Biochemist: The target is a TetR/AcrR family transcriptional regulator from Actinomycetota.

Target sequence: MKASDETSGSEGDSAASKAGRKRSEQSRLAILQAAFSLFAASGLQSLTIEGIAAEAGVGKQTIYRWWPSKAHVLMEAVAVNAELLVSTEDRGSFELDLRAFLTQSFDIGRTSGVRELLAALMGQAQVDPAFGVDFREQFLLRRRDALAVIVDRARARGDFPDGIRPGTLADVVFGVIWYRVLATGVDPDDALVDELTGMLAGGR

Starting nanobody, numbered sequentially along the chain: QVQLVESGGGLVQAGGSLRLSCAASGFPISFFYMYWYRQAPGKEREWVAAINNIGSRTEYADSVKGRFTISRDNAKNTVYLQMNSLKPEDTAVYYCYVKPFLEYWGQGTQVTVSA

Backbone model:
């Protein structure tokens, strides 16, 4: 796996506007870093907006400009982390792309404390309807969109399997991921990745 | 503040070995992939090795595969690069790299391999 340093910017903006957005984006990422580091050190219960602000070197109002709660900050931190760590690069085939996606997705869930955080966020989404909307739109949909990059490429290339709709394939992928996050204490292994990849990409 | 500090570089004869260390502070590396890069004089920085957050998967550039081993000790917040069978072509400044949410590079450690 290689580090990617892709930069995409909108053309046409003034230099002052680009500088302002860069500084604002750096503050946003600093807040996410602070929240995740503090969560890792002391857990979700100990985390406060005040603590995040202090660690990130910003005022509380700066955080509230982007996020209504610490749960929203952590949800975004995990979403950004997943986007950086789970590759959608073209590896030459649907099978290879899917295998990498599954492997890297399971590795995130095996990180100490992350499975528990994801389970807590999903639990909150079930009991708090407003947070639930945000969780589905700002986290779950983003993960499905990432898989859609791989699926759309495979359909265009002609190696997406017959006999399964893209939406059904996504439901199976994320269904297994969330089952392991929510229901089991058993870490996924290479056999599970092999079996899912064979089932979903094998074309039988 | 996030810092990455490399150590262990030096001068070594071809065929020799070195072990580089990267000590991280200001964040727990256990949540992130860690990377080694290198830059020879007059060349672009190139990727060398990567290791996932828990240490169960590693990847290597073709030019170092079989000779270099990346590892991590999450309890010590440290990443290592064991470099064996060194060649003059491995001469470079070696950098530790991570992008948790912001991009961080170490200051680098020089490795010089003499013929």
């Amino acid at each position: 796996m290689k580090a990617s340093d892709e930069t995409s910017g909108s053309e046409g903006d003034s230099a002052a506007s680009k500088a302002g957005r860069k500084r604002s984006e750096q503050s946003r990422l600093a807040i996410l870093q602070a929240a995740f580091s503090l969560f890792a050190a002391s857990g979700l219960q100990s985390l406060t907006i005040e603590g995040i602000a202090a660690e990130a070197g910003v005022g509380k109002q700066t955080i509230y400009r982007w996020w209504p709660s610490k749960a929203h900050v952590l949800m975004e931190a995990v979403a950004v982390n997943a986007e950086l760590l789970v590759s959608t690069e073209d590896r030459g085939s649907f099978e290879l792309d899917l295998r990498a996606f599954l492997t890297q997705s399971f590795d995130i869930g095996r990180t100490s404390g992350v499975r528990e955080l994801l389970a807590a966020l999903m639990g909150q989404a079930q009991v708090d309807p407003a947070f639930g909307v945000d969780f589905r739109e700002q986290f779950l949909l983003r993960r499905r969109d990432a898989l859609a990059v791989i699926v759309d490429r495979a359909r265009a290339r002609g190696d997406f399997p017959d006999g399964i709709r893209p939406g059904t394939l996504a439901d199976v992928v994320f269904g297994v991921i969330w089952y392991r996050v929510l229901a089991t204490g058993v870490d996924p292994d290479d056999a599970l990745v092999d079996e899912l990849t064979g089932m979903l990409a094998g074309g039988r | 503040q996030v810092q990455l500090v490399e150590s262990g570089g030096g001068l070594v004869q071809a065929g020799g070995s070195l072990r580089l260390s990267c000590a991280a502070s200001g964040f727990p590396i256990s949540f992130f992939y860690m990377y080694w890069y290198r830059q020879a004089p007059g060349k672009e920085r190139e990727w060398v090795a990567a290791i996932n957050n828990i240490g169960s998967r590693t990847e290597y550039a073709d030019s170092v595969k079989g000779r270099f081993t990346i590892s991590r000790d999450n309890a010590k917040n440290t990443v290592y690069l064991q470099m064996n069978s060194l060649k003059p072509e491995d001469t470079a400044v070696y950098y530790c790299y991570v992008k948790p949410f912001l991009e961080y590079w170490g200051q680098g450690t020089q490795v010089t391999v003499s013929a």

Structural biologist: All the structures and binding effects here are computed rather than measured, so they may be mistaken.

Biochemist: What happens with serine in place of the nanobody's Pro28?

Structural biologist: It ranks worse. Pro28, in CDR1, rests against the target's Ser37 and Ala40, whereas the serine variant has no reliable placement on the target. Proline offers a small nonpolar surface and stiffens the backbone, and losing either could matter here. The starting design remains the parent sequence, the one each new mutation is made on and compared with.

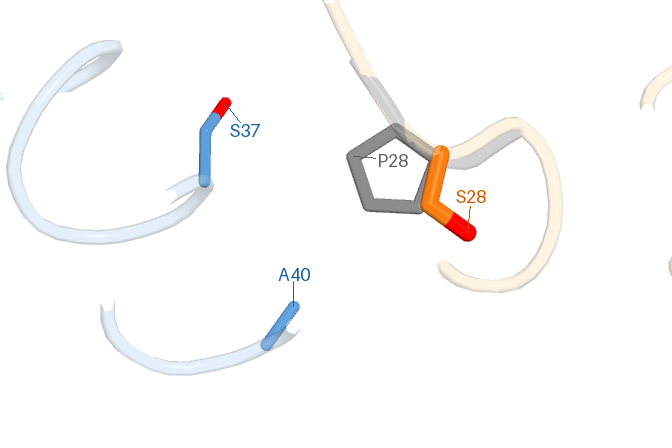
Serine in place of Pro28, overlaid on the earlier pose near target Ser37 and Ala40, with the old side chain gray, the new one orange and target residues blue. Dashes in these pictures mark polar contacts in a single prediction; only those that persist from model to model count as bonds in the text.

Biochemist: And asparagine in place of Tyr33, also in CDR1?

Structural biologist: That is a predicted loss, so the tyrosine stays. Its ring lies against the target's Leu85, and with asparagine the binding mode becomes uncertain. A short, polar amide is probably a poor substitute for an aromatic face beside a leucine.

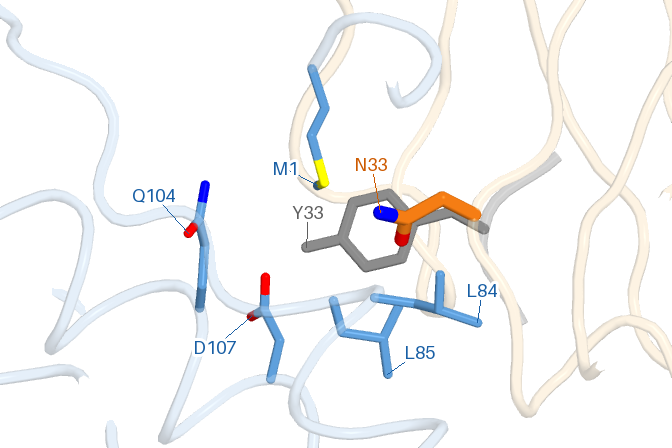
Asparagine in place of Tyr33, with target Leu84, Leu85, Gln104 and Asp107.

Biochemist: Over in CDR3, how does leucine in place of Phe101 do?

Structural biologist: It ranks worse and is dropped. Phe101 nestles among the target's Leu29, Leu32, Gln33, Phe36, Ala77 and Val80, a mostly hydrophobic patch formed by helices. The leucine variant cannot be positioned with confidence. Leucine is just as much a nonpolar residue, so I infer that the size and flat shape of the ring matter too.

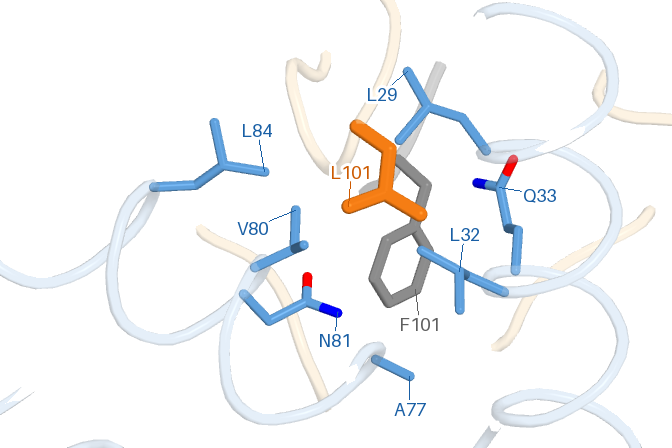
Leucine in place of Phe101, with target Leu29, Leu32, Gln33, Ala77, Val80, Asn81 and Leu84.

Biochemist: What about threonine in place of Arg57, in CDR2?

Structural biologist: The ranking is about the same. Arginine leans on the target's Thr103 and forms a salt bridge with its Asp107, while threonine makes no lasting contact. Those interactions seem to add little overall, perhaps because exposed charges are already well served by water. The parent sequence keeps its arginine.

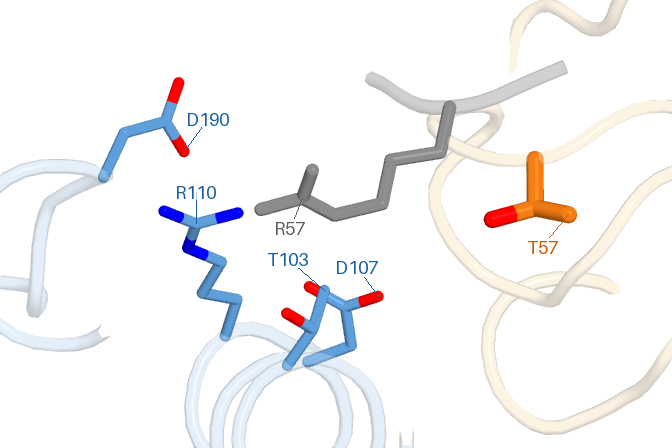
Threonine in place of Arg57, with target Thr103, Asp107, Arg110 and Asp190.

Biochemist: Suppose we have glycine in place of Pro100, in CDR3.

Structural biologist: That brings a large predicted gain, and the variant becomes the parent sequence. Proline sits against the target's Gln33, whereas glycine only grazes its Leu84. Elsewhere, the nanobody's Gly26 gains a backbone hydrogen bond to target Ser37, and its Phe32 loses contact with target Phe36. Glycine's own contact hardly explains so large a change. Possibly its flexibility and lack of a side chain let the loop, including neighboring Phe101, settle more comfortably.

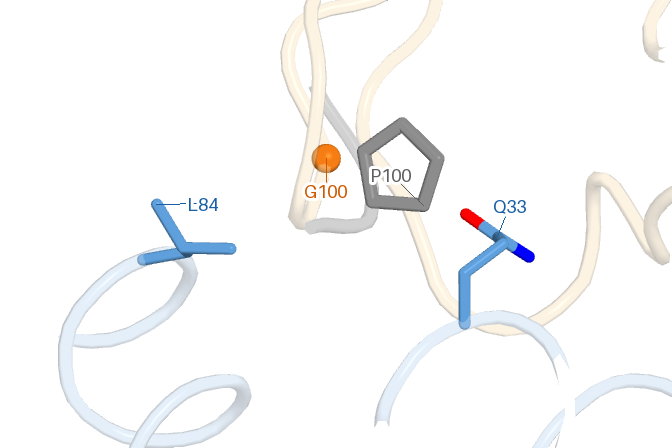
Glycine in place of Pro100, with target Gln33 and Leu84.

Biochemist: With that glycine present, what does histidine in place of Phe101 do?

Structural biologist: It ranks far worse, and phenylalanine is retained. The fit against the target's Leu29, Leu32, Phe36 and their neighbors gives way to an uncertain placement. Histidine is aromatic but smaller and polar, and this largely nonpolar patch probably offers its ring nitrogens too little in exchange for the water they would lose.

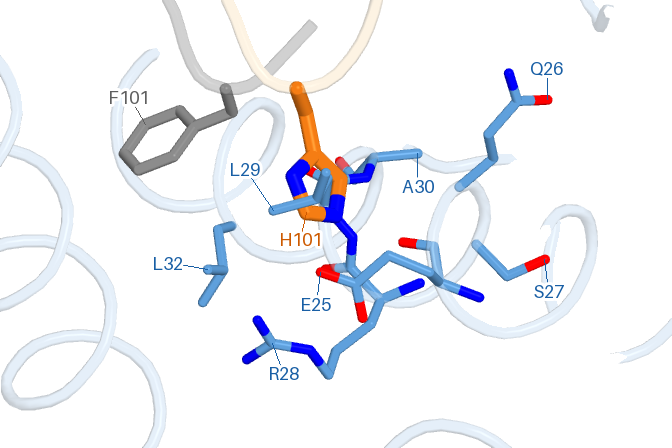
Histidine in place of Phe101, overlaid on the earlier pose, with the target stretch from Glu25 to Ala30 and Leu32.

Biochemist: How does leucine in place of Pro28 fare?

Structural biologist: A large loss is predicted, so it is set aside. Proline's contact with the target's Ser37 and Ala40 is replaced by no dependable arrangement at all. Nonpolar character alone is evidently insufficient. Leucine may be too bulky this close to the helix, though the uncertain structure cannot confirm that.

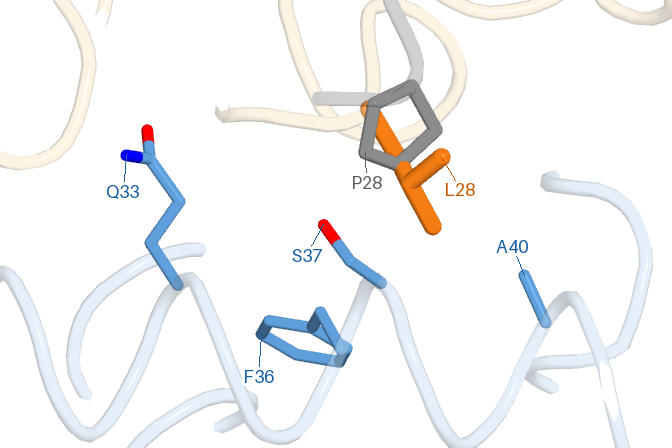
Leucine in place of Pro28, with target Gln33, Phe36, Ser37 and Ala40.

Biochemist: What comes of two mutations together, valine in place of Phe27 and proline in place of Gly100?

Structural biologist: The pair ranks worse, and neither is kept. At position 27 in CDR1, both side chains merely brush the target's Gln33 and Ser37. Proline returns to Gln33, and the nanobody's Phe32 again meets target Phe36, but its Asn53 loses contact with target Leu85. Undoing the glycine is a plausible cause, given the earlier result, although this step cannot separate the two mutations.

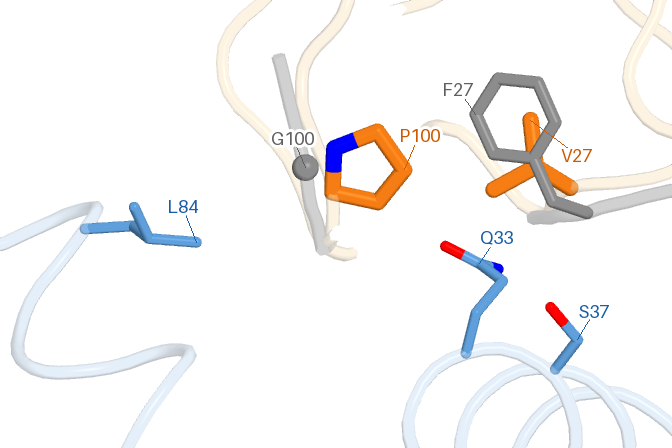
Valine in place of Phe27 and proline in place of Gly100, with target Gln33, Ser37 and Leu84.

Biochemist: And methionine in place of Gly100?

Structural biologist: The prediction is a loss, so glycine stays. Methionine reaches the target's Gln33, and the nanobody's Lys99 comes against target Leu84. However, the backbone hydrogen bond from Gly26 to target Ser37 disappears, as does the salt bridge from Arg57 to target Asp107. Both proline and methionine touch Gln33 and both trail glycine, which suggests that a side chain here interferes with how the rest of the nanobody sits.

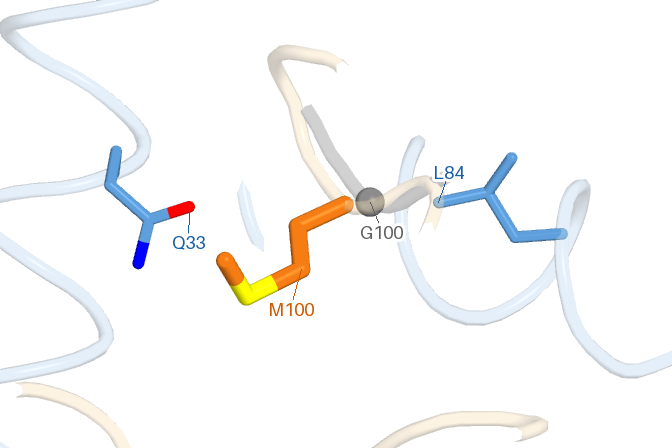
Methionine in place of Gly100, with target Gln33 and Leu84.

Biochemist: Back in CDR2, what is the effect of lysine in place of Asn52?

Structural biologist: It ranks far worse and goes no further. Asn52 hydrogen bonds to the target's Asp107, while the lysine variant has no well-defined binding mode. A positive charge near an aspartate looks attractive, but lysine is much longer than asparagine and may not fit where the short amide does.

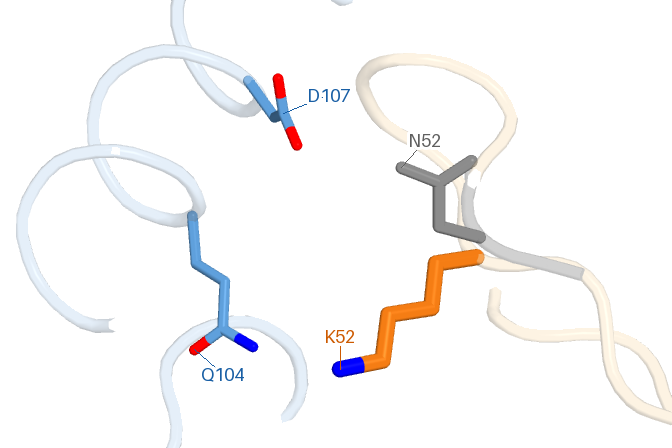
Lysine in place of Asn52, overlaid on the earlier pose, with target Gln104 and Asp107.

Biochemist: What does valine in place of Phe101 give?

Structural biologist: A predicted loss, which leaves the parent sequence unchanged. Valine still touches the target's Leu32, Phe36 and Ala77 but no longer reaches Leu29, Gln33 or Val80. The surroundings shift too: the nanobody's Tyr33 gains contact and a hydrogen bond with target Asp107, and its Leu102 meets target Gln33. Meanwhile Phe31 loses its backbone hydrogen bond to target Asn81, and Asn53 and Ile54 come away from target Leu85 and Asp107, respectively. As with leucine and histidine, the smaller side chain seems unable to fill this patch as phenylalanine does.

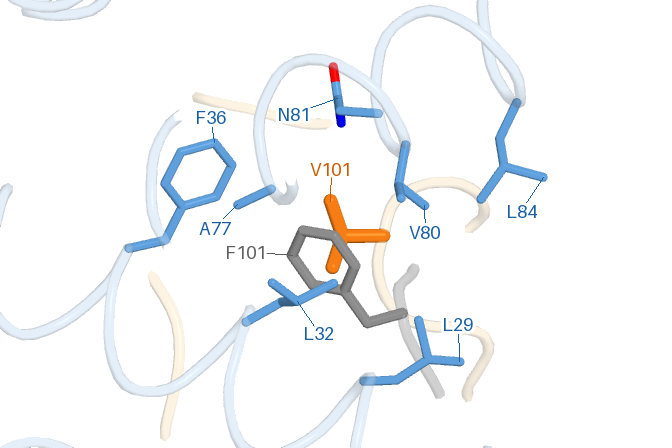
Valine in place of Phe101, with target Leu29, Leu32, Phe36, Ala77, Val80, Asn81 and Leu84.

Biochemist: How about leucine in place of Asn52?

Structural biologist: This ranks worse, so asparagine remains. Leucine is similar in shape but cannot hydrogen bond to the target's Asp107, and it finds no stable contact of its own. The nanobody's Arg57 moves against Asp107, while its Asn53 leaves target Leu85. Taken with the lysine result, this points to a need for a side chain that is both short and able to donate a hydrogen bond.

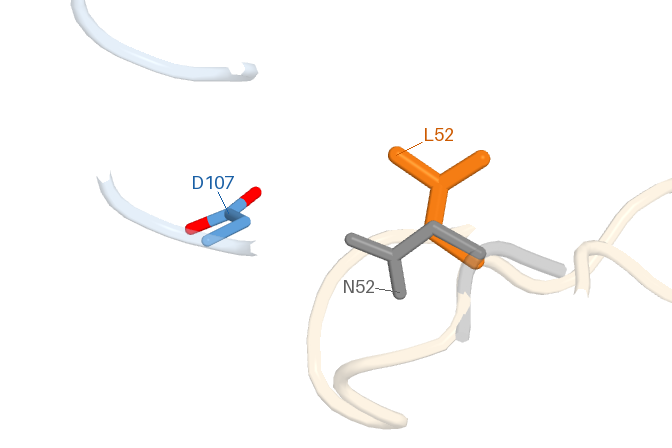
Leucine in place of Asn52, with target Asp107.

Biochemist: What if serine in place of Pro28 is combined with glutamine in place of Asn53?

Structural biologist: Together they give a predicted gain, and both enter the parent sequence. Ser28 trades proline's contacts with the target's Ser37 and Ala40 for a backbone hydrogen bond to Ser37. In CDR2, Gln53 keeps asparagine's contact with target Leu85 and its hydrogen bond to target Thr111, and the longer side chain also lies against that threonine. The nanobody's Phe101 gains contact with target Asn81, and its Tyr104 hydrogen bonds to target Gln33. Gly26 gives up its bond to Ser37, and Phe31 loses touch with target Phe39.

Serine alone ranks worse in the starting design, so glutamine may be responsible, or serine may behave differently alongside Gly100. Neither mutation can be credited separately.

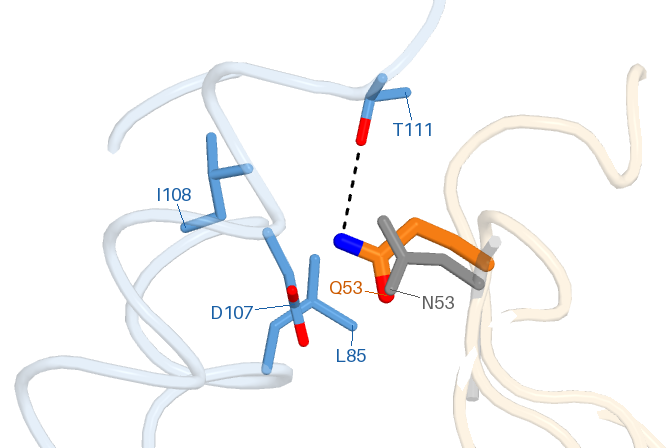
Glutamine in place of Asn53, with target Leu85, Asp107, Ile108 and Thr111.

Biochemist: What follows from lysine in place of Tyr97, at the base of CDR3?

Structural biologist: There is essentially no predicted change, and tyrosine stays. Although it touches the target's Ala3 in the starting design, it has no persistent contact in the current parent sequence, and neither does lysine. That fits a position contributing little to the interface.

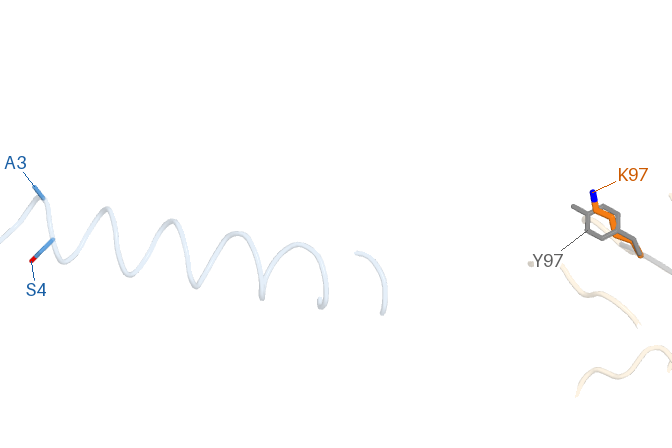
Lysine in place of Tyr97, with target Ala3 and Ser4.

Biochemist: And asparagine in place of Phe32, in CDR1?

Structural biologist: It ranks better and is carried into the parent sequence. Old and new side chains alike only skim the target's Asn81. The nanobody's Phe31 regains target Phe39, while its Phe101 loses contact with Asn81. Removing an underused ring may help neighboring Phe31 settle, but the contacts do not clearly explain the gain.

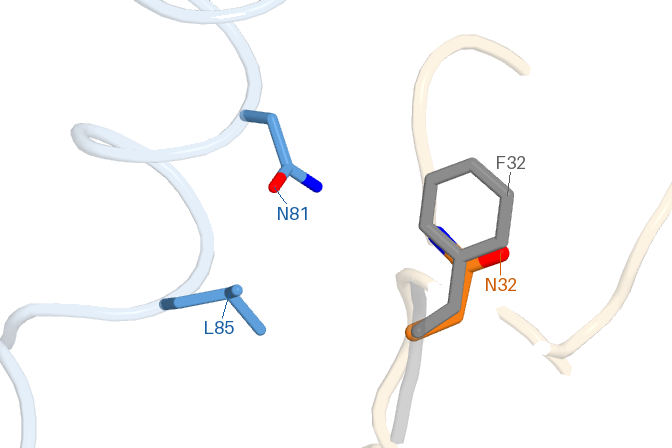
Asparagine in place of Phe32, with target Asn81 and Leu85.

Biochemist: Next door, what happens with aspartate in place of Phe31?

Structural biologist: The predicted loss is large, and the mutation is discarded. Phe31 lies against the target's Phe36, Phe39, Ala40, Thr111 and Val114, and its backbone hydrogen bonds to target Asn81. With aspartate, no trustworthy placement emerges. The likely reason is that a small, charged group cannot cover this hydrophobic surface and is costly to bury there.

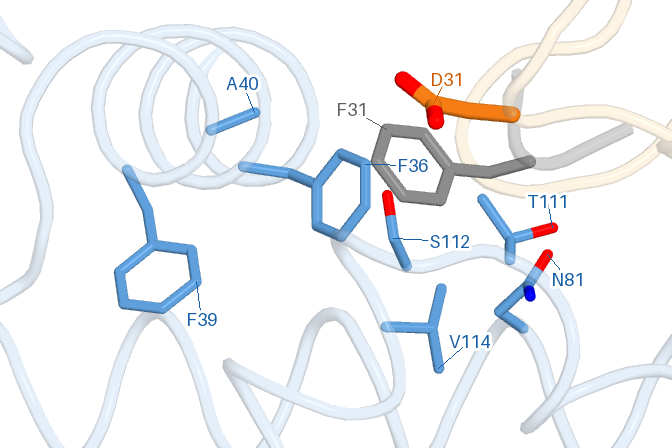
Aspartate in place of Phe31, with target Phe36, Phe39, Ala40, Asn81, Thr111, Ser112 and Val114.

Biochemist: Which design comes out best overall?

Structural biologist: The one combining Ser28, Asn32, Gln53 and Gly100. It ranks far better than the starting nanobody, and its interface is predicted with confidence.

Its sequence is: QVQLVESGGGLVQAGGSLRLSCAASGFSISFNYMYWYRQAPGKEREWVAAINQIGSRTEYADSVKGRFTISRDNAKNTVYLQMNSLKPEDTAVYYCYVKGFLEYWGQGTQVTVSA

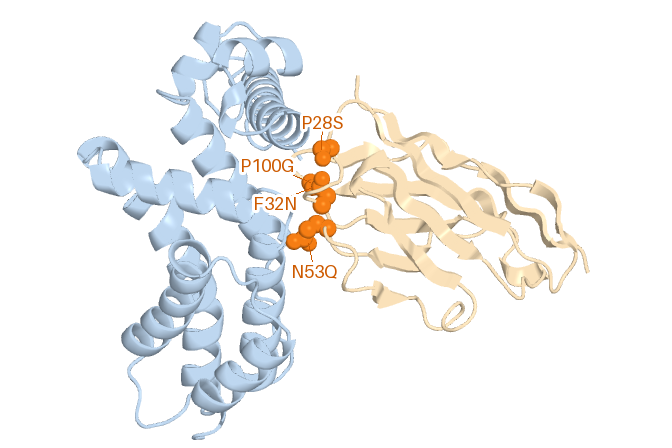
The whole final complex, with the target pale blue, the nanobody pale orange and side chains that differ from the start as orange spheres.

Biochemist: So what does this target want from a binder?

Structural biologist: The predictions favor large nonpolar rings at nanobody positions 31 and 101. Phe31 covers the target's Phe36, Phe39, Ala40 and Val114, while Phe101 fills the patch around Leu29, Leu32, Phe36, Ala77 and Val80. Tyr33 against target Leu85 also appears worth preserving, and glycine is the preferred residue tested at 100.

On the polar side, they favor a short hydrogen bond donor, Asn52, facing target Asp107. Gln53 bonding to target Thr111 and Ser28 bonding through the backbone to target Ser37 are supported only as a pair. Position 32 does better with asparagine than phenylalanine, while 57 and 97 tolerate the replacements tried, even though Arg57 forms salt bridges with target Asp107 and Asp190 in the final model.

The predictions argue against smaller or more polar residues at 31, 33 and 101, leucine at 28, lysine or leucine at 52, and proline or methionine at 100, even where these offer an extra contact.